Designing a minibinder for an HxlR family regulator

The binder covers a surface of helices rich in lysine and arginine, an adjoining stretch of strands, and a loop that presents a proline. This surface belongs to a DNA-binding HxlR family transcriptional regulator from Bacteroidota.

Target sequence: MKKENSTNSINSQYLLNTCDFNYVLQLISGRWKSQIIFSIAHGNNRFSLIKNDLENISDQVLGRQLKMLEKEGIIERAEISETIPKGIKYTFTQKADSLIPLLRQLCYWGGQNRLTE

Starting binder, a helical protein of 86 residues: PSNSPAAKKAKAALIALAEKFAKAYLEENPEDDEEDVVEIMADMIVDEEPFVEFVKENGSEELAKQLIKKAVKKMKKEVKAEKAAQ

Predicted complex (target, then binder):
């Protein structure tokens, strides 16, 4: 008879249940998601502005990454009603508003602790 | 909609741009949802001169977006047909 509630089983279930920090890593993982987030946080809220801010990203990759961030609930699309034609802007959701300051703190830590070249 | 030479030129330029972007996207992402692709193309194109000029000459953002959607549908069929022939 196999016992499923041993100490090892409990520890394995804790590790298999999502650590909340790993959820955050998943949201910002990949080459471009964090860079796009910071570009938007710096005020680049249109496709063309983000594209010009980021080095070497293709239109297709940027478009797909923005869609993924939208589906993950980080950004939303909105029409700019004050222009003709109406443009599209990207804004952070309420979910993302509390995340951005934490990411800035991680950037500060990274700057203080990265190995010098 | 306007029938002026400027309006016809702007329409042709918008269609060409939308087809170029849609084909490039769909060659790399052939299984992505069509409505998502249409929104991505619109986001890529809305600030570009062909889109702005088309709306200026024809007065219709709705028609411009319809042209983008038609371009995506056309390119999806082309890419699917090209992959089936391989």
């Amino acid at each position: 008879m196999k016992k499923e509630n041993s100490t090892n089983s409990i520890n394995s279930q804790y590790l298999l249940n999502t650590c909340d920090f790993n959820y955050v890593l998943q949201l910002i993982s990949g080459r471009w998601k964090s860079q796009i987030i910071f570009s938007i946080a710096h005020g680049n809220n249109r496709f063309s502005l983000i594209k010009n801010d980021l080095e070497n990203i293709s239109d297709q990759v940027l478009g797909r990454q923005l869609k993924m961030l939208e589906k993950e609930g980080i950004i939303e699309r909105a029409e700019i009603s004050e222009t003709i034609p109406k443009g599209i802007k990207y804004t952070f959701t309420q979910k993302a508003d509390s995340l951005i300051p934490l990411l800035r703190q991680l950037c500060y830590w990274g700057g203080q602790n990265r190995l010098t070249e | 909609p306007s029938n002026s030479p400027a309006a016809k030129k702007a329409k042709a330029a918008l269609i060409a741009l939308a087809e170029k972007f849609a084909k490039a996207y769909l060659e790399e992402n052939p299984e992505d949802d069509e409505e998502d692709v249409v929104e991505i193309m619109a986001d890529m194109i809305v600030d570009e001169e062909p889109f702005v000029e088309f709306v200026k000459e024809n007065g219709s953002e709705e028609l411009a977006k319809q042209l983008i959607k038609k371009a995506v549908k056309k390119m999806k069929k082309e890419v699917k047909a090209e992959k089936a022939a391989q």

All structures and outcomes here are computed predictions, plausible but untested by experiment. Each step mutates the parent sequence, meaning the best design so far, and only a predicted gain is carried forward. Mutations are always in the binder.

1. What happens when A24L in helix 1 is paired with D43H in helix 2? Predicted affinity is far lower. A24 only grazes target Q60, but D43 forms a salt bridge with target R77 and a hydrogen bond with target Y90. Histidine gives up the negative charge, a plausible cost, though the variant has no reliable placement and either mutation could be responsible.

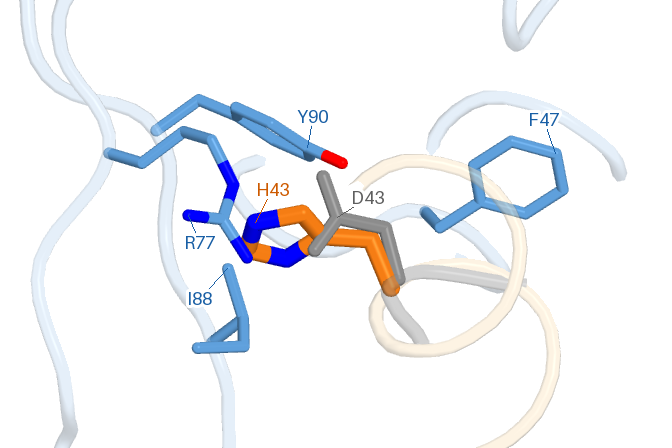
D43H is overlaid on the parent's pose near target R77 and Y90, with the old side chain gray, the new one orange and target residues blue. Only one of the repeated predictions is pictured each time, with dashes for its possible hydrogen bonds; some don't hold up in repeat predictions, and the text doesn't count them.

2. How does D43G fare on its own? It brings a large predicted loss, and the binder finds no dependable position. Glycine has no side chain to reach target R77 or Y90, and its flexibility may also weaken helix 2.

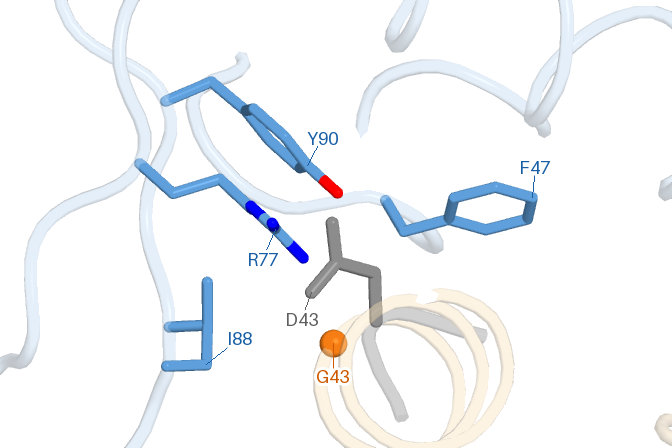
D43G is shown with target F47, R77, I88 and Y90.

3. What does D32W do in the loop after helix 1? Predicted affinity falls sharply, leaving the binding arrangement uncertain. D32 forms a salt bridge with target R64, which a bulky, neutral tryptophan cannot reproduce.

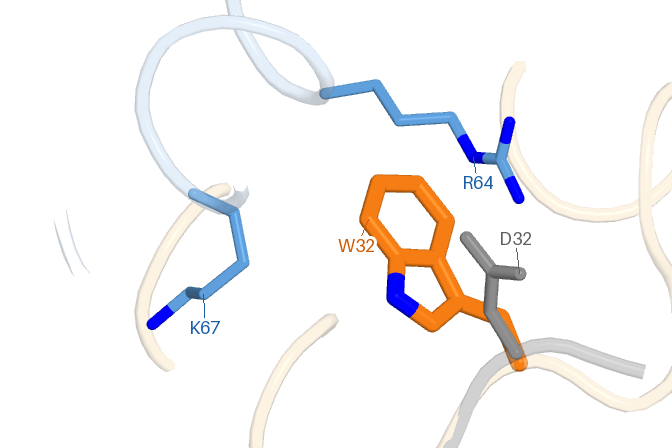
D32W is overlaid on the parent's pose beside target R64 and K67.

4. How does helix 1 respond to F21Y with Y25L? The result is a large predicted loss, with no trustworthy model of the complex. F21 only brushes target D59 and Q60, whereas Y25 rests against target Q60 and R64. Losing that broad ring may be the greater cost, but the pair does not separate the effects.

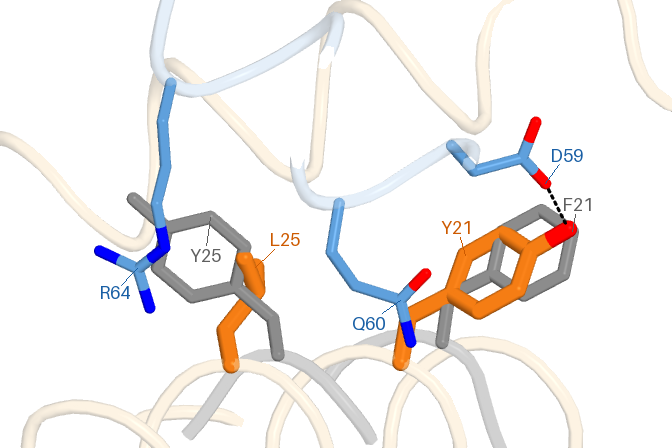
F21Y and Y25L appear with target D59, Q60 and R64.

5. What follows from D43Y together with D47Q? Predicted affinity is much lower, and the binder's position is unresolved. In the parent sequence, D43 pairs with target R77 and D47 with target R46. Neutralizing both acids probably leaves these arginines less well matched, and tyrosine adds bulk.

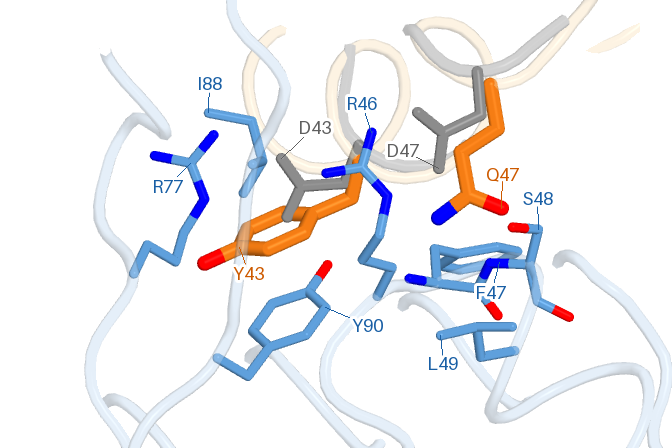
D43Y and D47Q are overlaid on the parent's pose near target R46, F47, R77 and Y90.

6. What is the effect of F21K? This is a predicted gain, and K21 enters the parent sequence. Where phenylalanine hardly reaches target D59 and Q60, lysine forms a salt bridge with D59, the likely source of the benefit. Nearby packing shifts too: binder D43 leans on target I88 instead of R77, and binder V46 loses contact with I88.

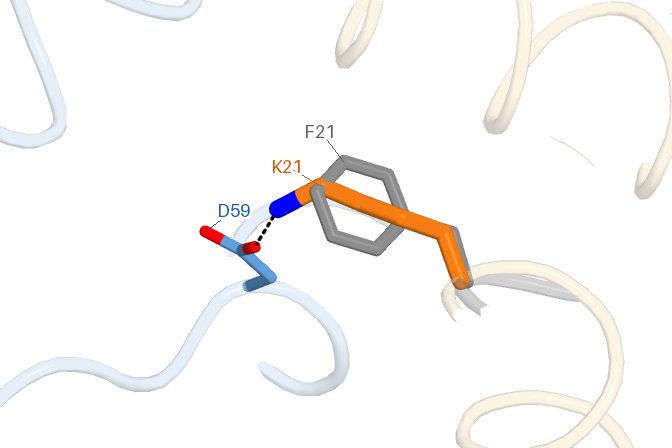
F21K is shown beside target D59.

7. How does D47Y, in the loop after helix 2, compare? Predicted affinity is lower. Aspartate makes a salt bridge with target R46 and a hydrogen bond with target S48. Tyrosine instead lies against target R46 and G87 and hydrogen bonds to the backbone of target I88, while binder D43 loses its I88 contact. The new packing apparently does not repay the lost charge pair.

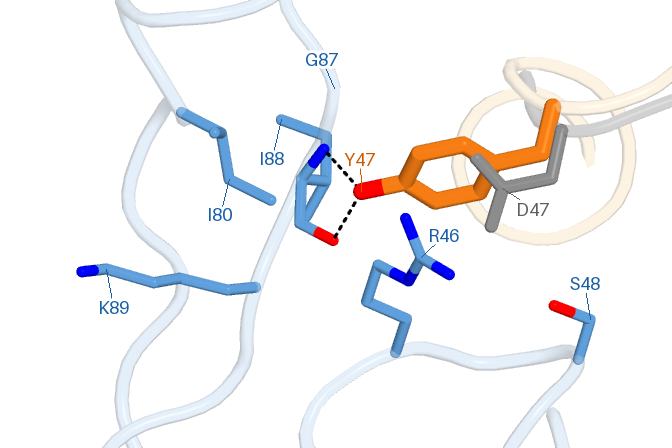
D47Y appears with target R46, S48, G87 and I88.

8. What comes of combining I40F in helix 2 with E61G in helix 4? A large predicted loss follows, without a reliable bound structure. I40 sits against target G63 and K67, where a ring may be too big. E61 contacts target P85 and K86 and hydrogen bonds to the K86 backbone, so removing its side chain could also hurt.

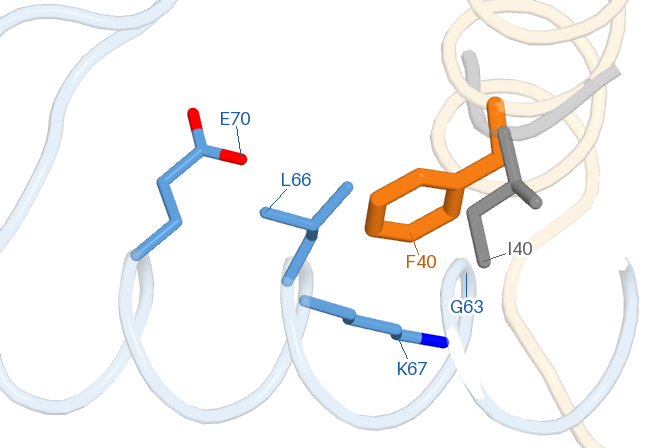
I40F is shown with target G63, L66, K67 and E70.

9. What if E39D and D43S shorten two side chains on helix 2? Predicted affinity is higher, and both mutations are kept. D39 retains the salt bridges to target K67 and R77, adds a backbone hydrogen bond with R77, and no longer sits close to the like charge of target E70. S43 trades the R77 salt bridge for a hydrogen bond while still engaging target F47 and Y90, and binder V46 regains target I88. Reduced repulsion and a better fit may both contribute.

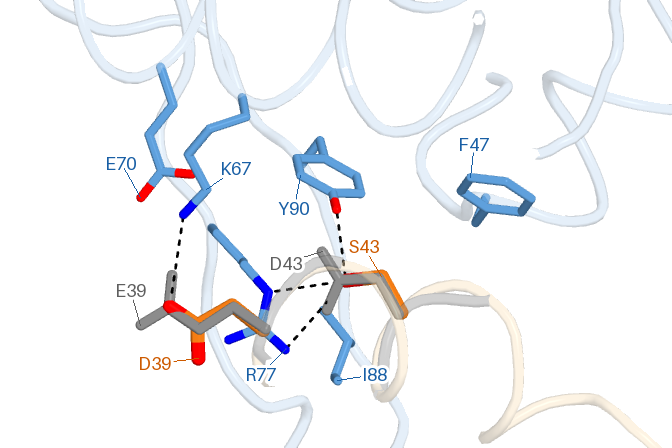
E39D and D43S appear with target F47, K67, E70, R77 and Y90.

10. Where does E28Q with S43D lead? It leads to a predicted loss. E28 rests on target Q60, which glutamine only skims. D43 restores its salt bridge to target R77 but lacks serine's packing on target F47. The binder also loses the D36 salt bridge to target K67, the D39 backbone hydrogen bond to R77 and the V46 contact with target G87. Together, these losses seem to outweigh the restored charge pair.

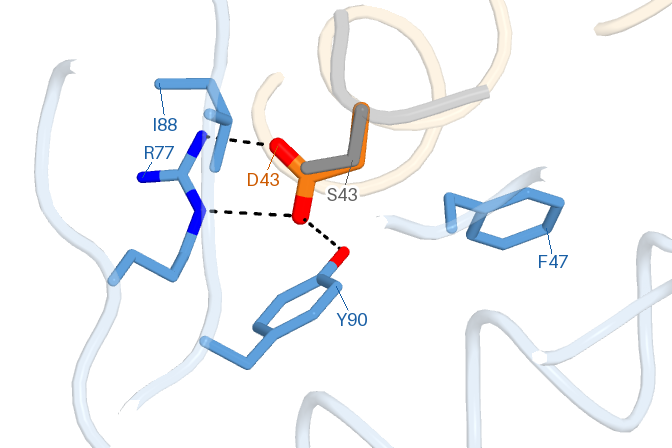
S43D is shown with target F47, R77, I88 and Y90.

11. What does I40Y do alone? Predicted affinity drops steeply, and no clear binding mode emerges. Isoleucine lies against target G63 and K67. Since glycine has no side chain, the helices can approach closely here, probably leaving too little room for tyrosine.

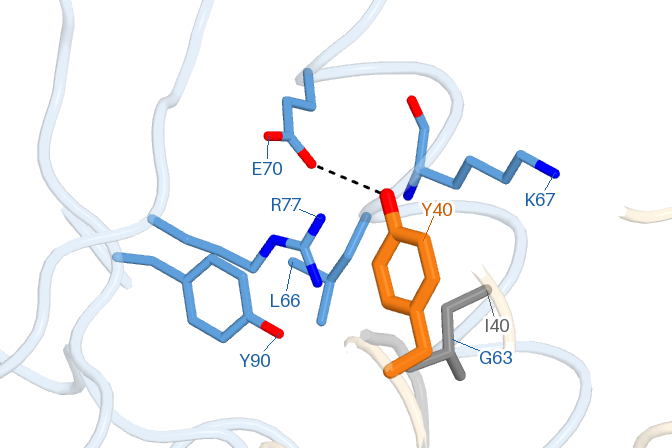
I40Y appears with target G63, L66, K67 and E70.

12. How about M44Q, one turn further along helix 2? The predicted loss is large, and the binder cannot be placed reliably. Methionine nestles against target F47 and D59. Glutamine has a similar length, but its polar amide is probably a poor partner for the phenylalanine ring.

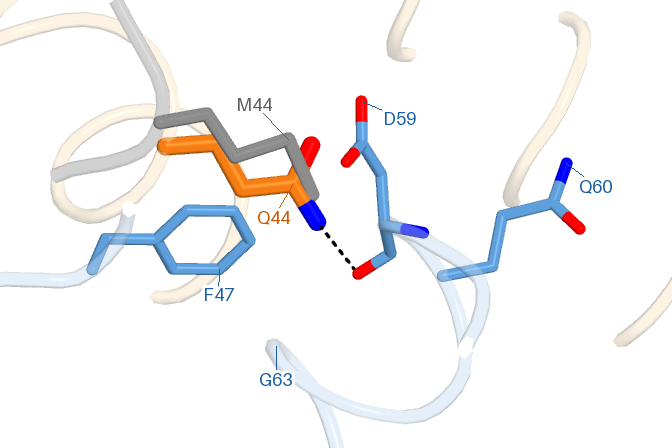
M44Q is shown with target F47, D59, Q60 and G63.

13. What results from D32H plus D36L? Predicted affinity is far lower, with the bound geometry left in doubt. D32 pairs with target R64, and D36 on helix 2 with target K67 and K71. Both mutations remove negative charge opposite this basic helix, a likely explanation, though their shares are unknown.

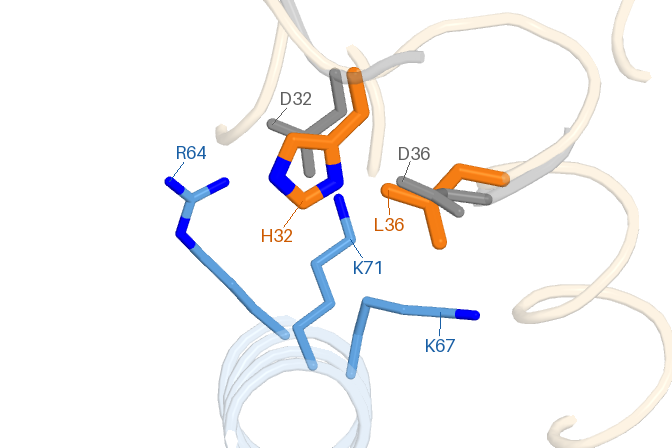
D32H and D36L are overlaid on the parent's pose near target R64, K67 and K71.

14. How does the interface take D39M? It suffers a large predicted loss. Methionine still touches target R77, but the salt bridges to target K67 and R77 and the backbone hydrogen bond disappear. Binder S43 also slips off target F47. Although binder D32 picks up K67, packing at position 39 seems no substitute for an acid.

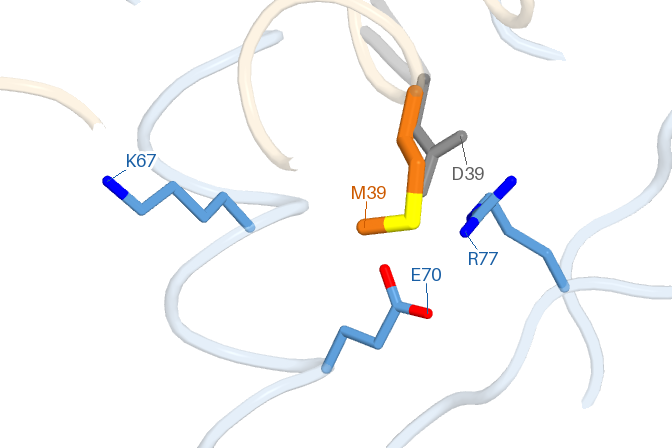
D39M appears with target K67, E70 and R77.

15. What changes with K21N? Predicted affinity is lower. Short, neutral asparagine scarcely reaches target D59 and Q60, and the salt bridge to D59 is gone. This supports the inference that lysine helps through its reach and charge.

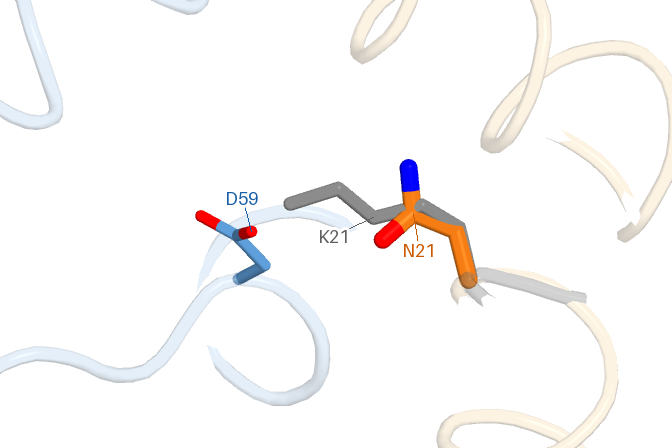
K21N is shown beside target D59.

16. What do I40W and V52L do together? They produce a large predicted loss and no credible placement. Tryptophan opposite target G63 and K67 fits the crowding suspected for the other rings at position 40. However, V52 on helix 3 touches target P85, so leucine may contribute too.

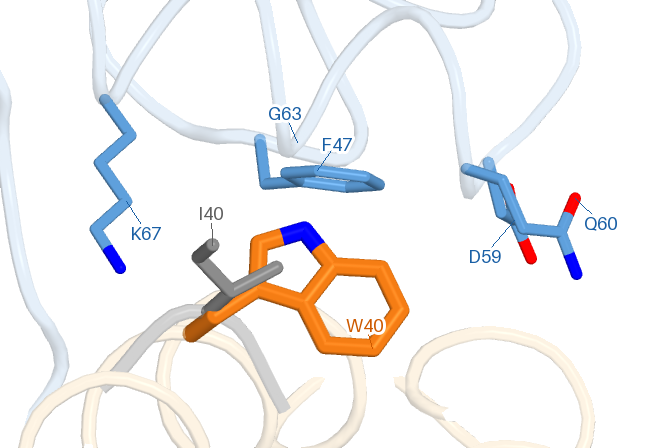
I40W appears with target F47, D59, G63 and K67.

17. How does K21Y with E61F turn out? Predicted affinity is much lower, and the new contacts cannot be read reliably. Tyrosine cannot keep lysine's salt bridge to target D59, and a phenylalanine side chain cannot hydrogen bond to the backbone of target K86 as glutamate can. Either change could matter.

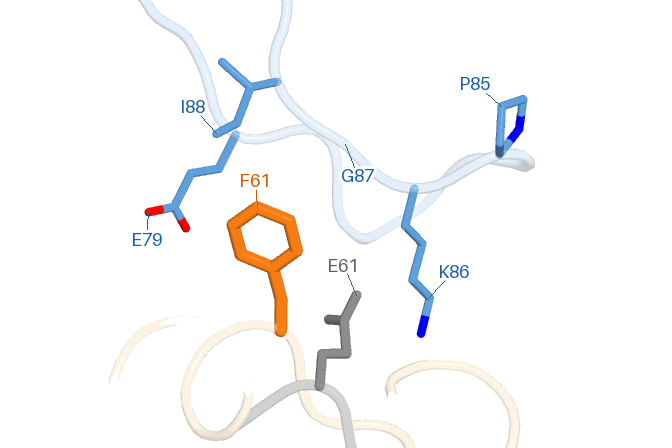
E61F is shown with target E79, P85 and K86.

18. What happens with E61Q alone? It gives a predicted gain and joins the parent sequence. Like glutamate, glutamine lies against target P85 and K86 and hydrogen bonds to the K86 backbone. The charge appears dispensable, but the unchanged contacts do not explain the improvement.

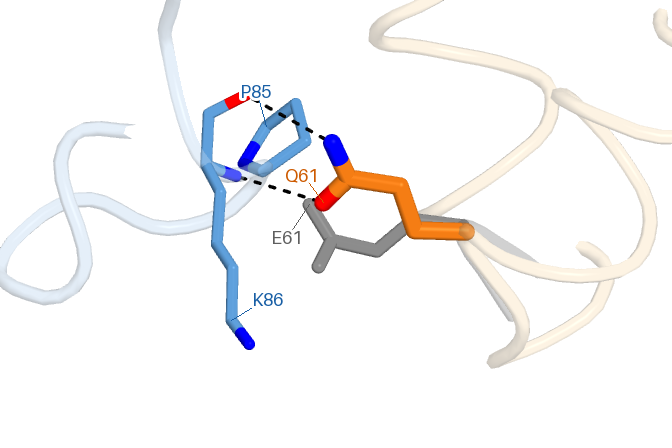
E61Q appears beside target P85 and K86.

19. What does Y25D do on helix 1? Predicted affinity is far lower. Tyrosine covers target Q60 and R64, while aspartate hardly reaches either. Binder N29 gains packing on R64, but binder E28, S43 and D47 lose contacts with target Q60, F47 and S48, respectively. Even beside an arginine, a broad ring seems more useful here than a short acid.

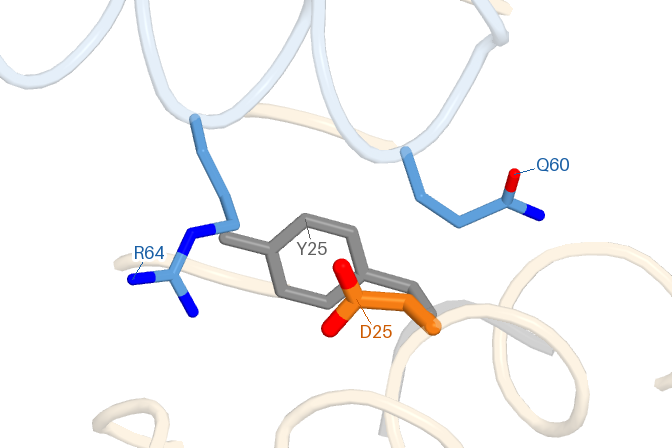
Y25D is shown with target Q60 and R64.

The best design overall carries F21K, E39D, D43S and E61Q, and its predicted affinity is far higher than that of the starting binder.

Final sequence: PSNSPAAKKAKAALIALAEKKAKAYLEENPEDDEEDVVDIMASMIVDEEPFVEFVKENGSQELAKQLIKKAVKKMKKEVKAEKAAQ

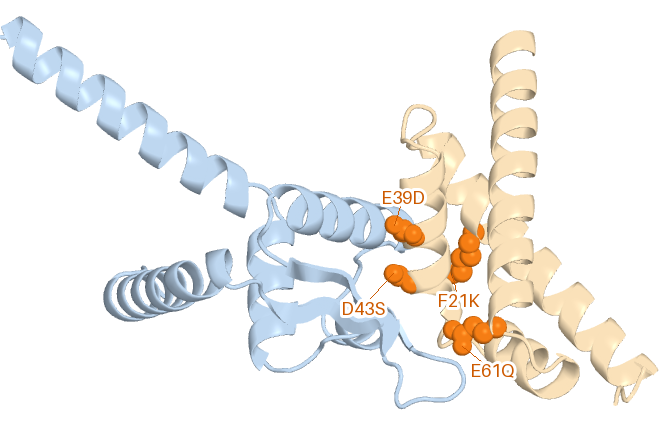
The final complex shows the target in pale blue and the binder in pale orange, with side chains that differ from the start as orange spheres.

The predictions favor a binder whose acids face the target's basic residues: D36 opposite K67 and K71, D39 opposite K67 and R77, and D47 opposite R46. Binder D32 also seems worth keeping, although its salt bridge to target R64 is absent from the final model. Where the target is acidic the pattern reverses, with binder K21 reaching D59 and the unvaried K65 reaching E79.

On helix 2, the favored side chains are isoleucine at 40 against target G63, hydrophobic methionine at 44 against target F47 and, alongside D39, a small hydrogen-bonding serine at 43 for target R77 and Y90. Binder Y25 supplies a ring for target Q60 and R64. Binder F51, V52 and V55 gather around target P85, with neutral, polar Q61 bonding to the backbone of target K86.

The predictions argue against aromatic bulk at 40, glycine at 43, a polar amide at 44, smaller side chains at 25, and exchanging salt-bridging acids for hydrophobic residues.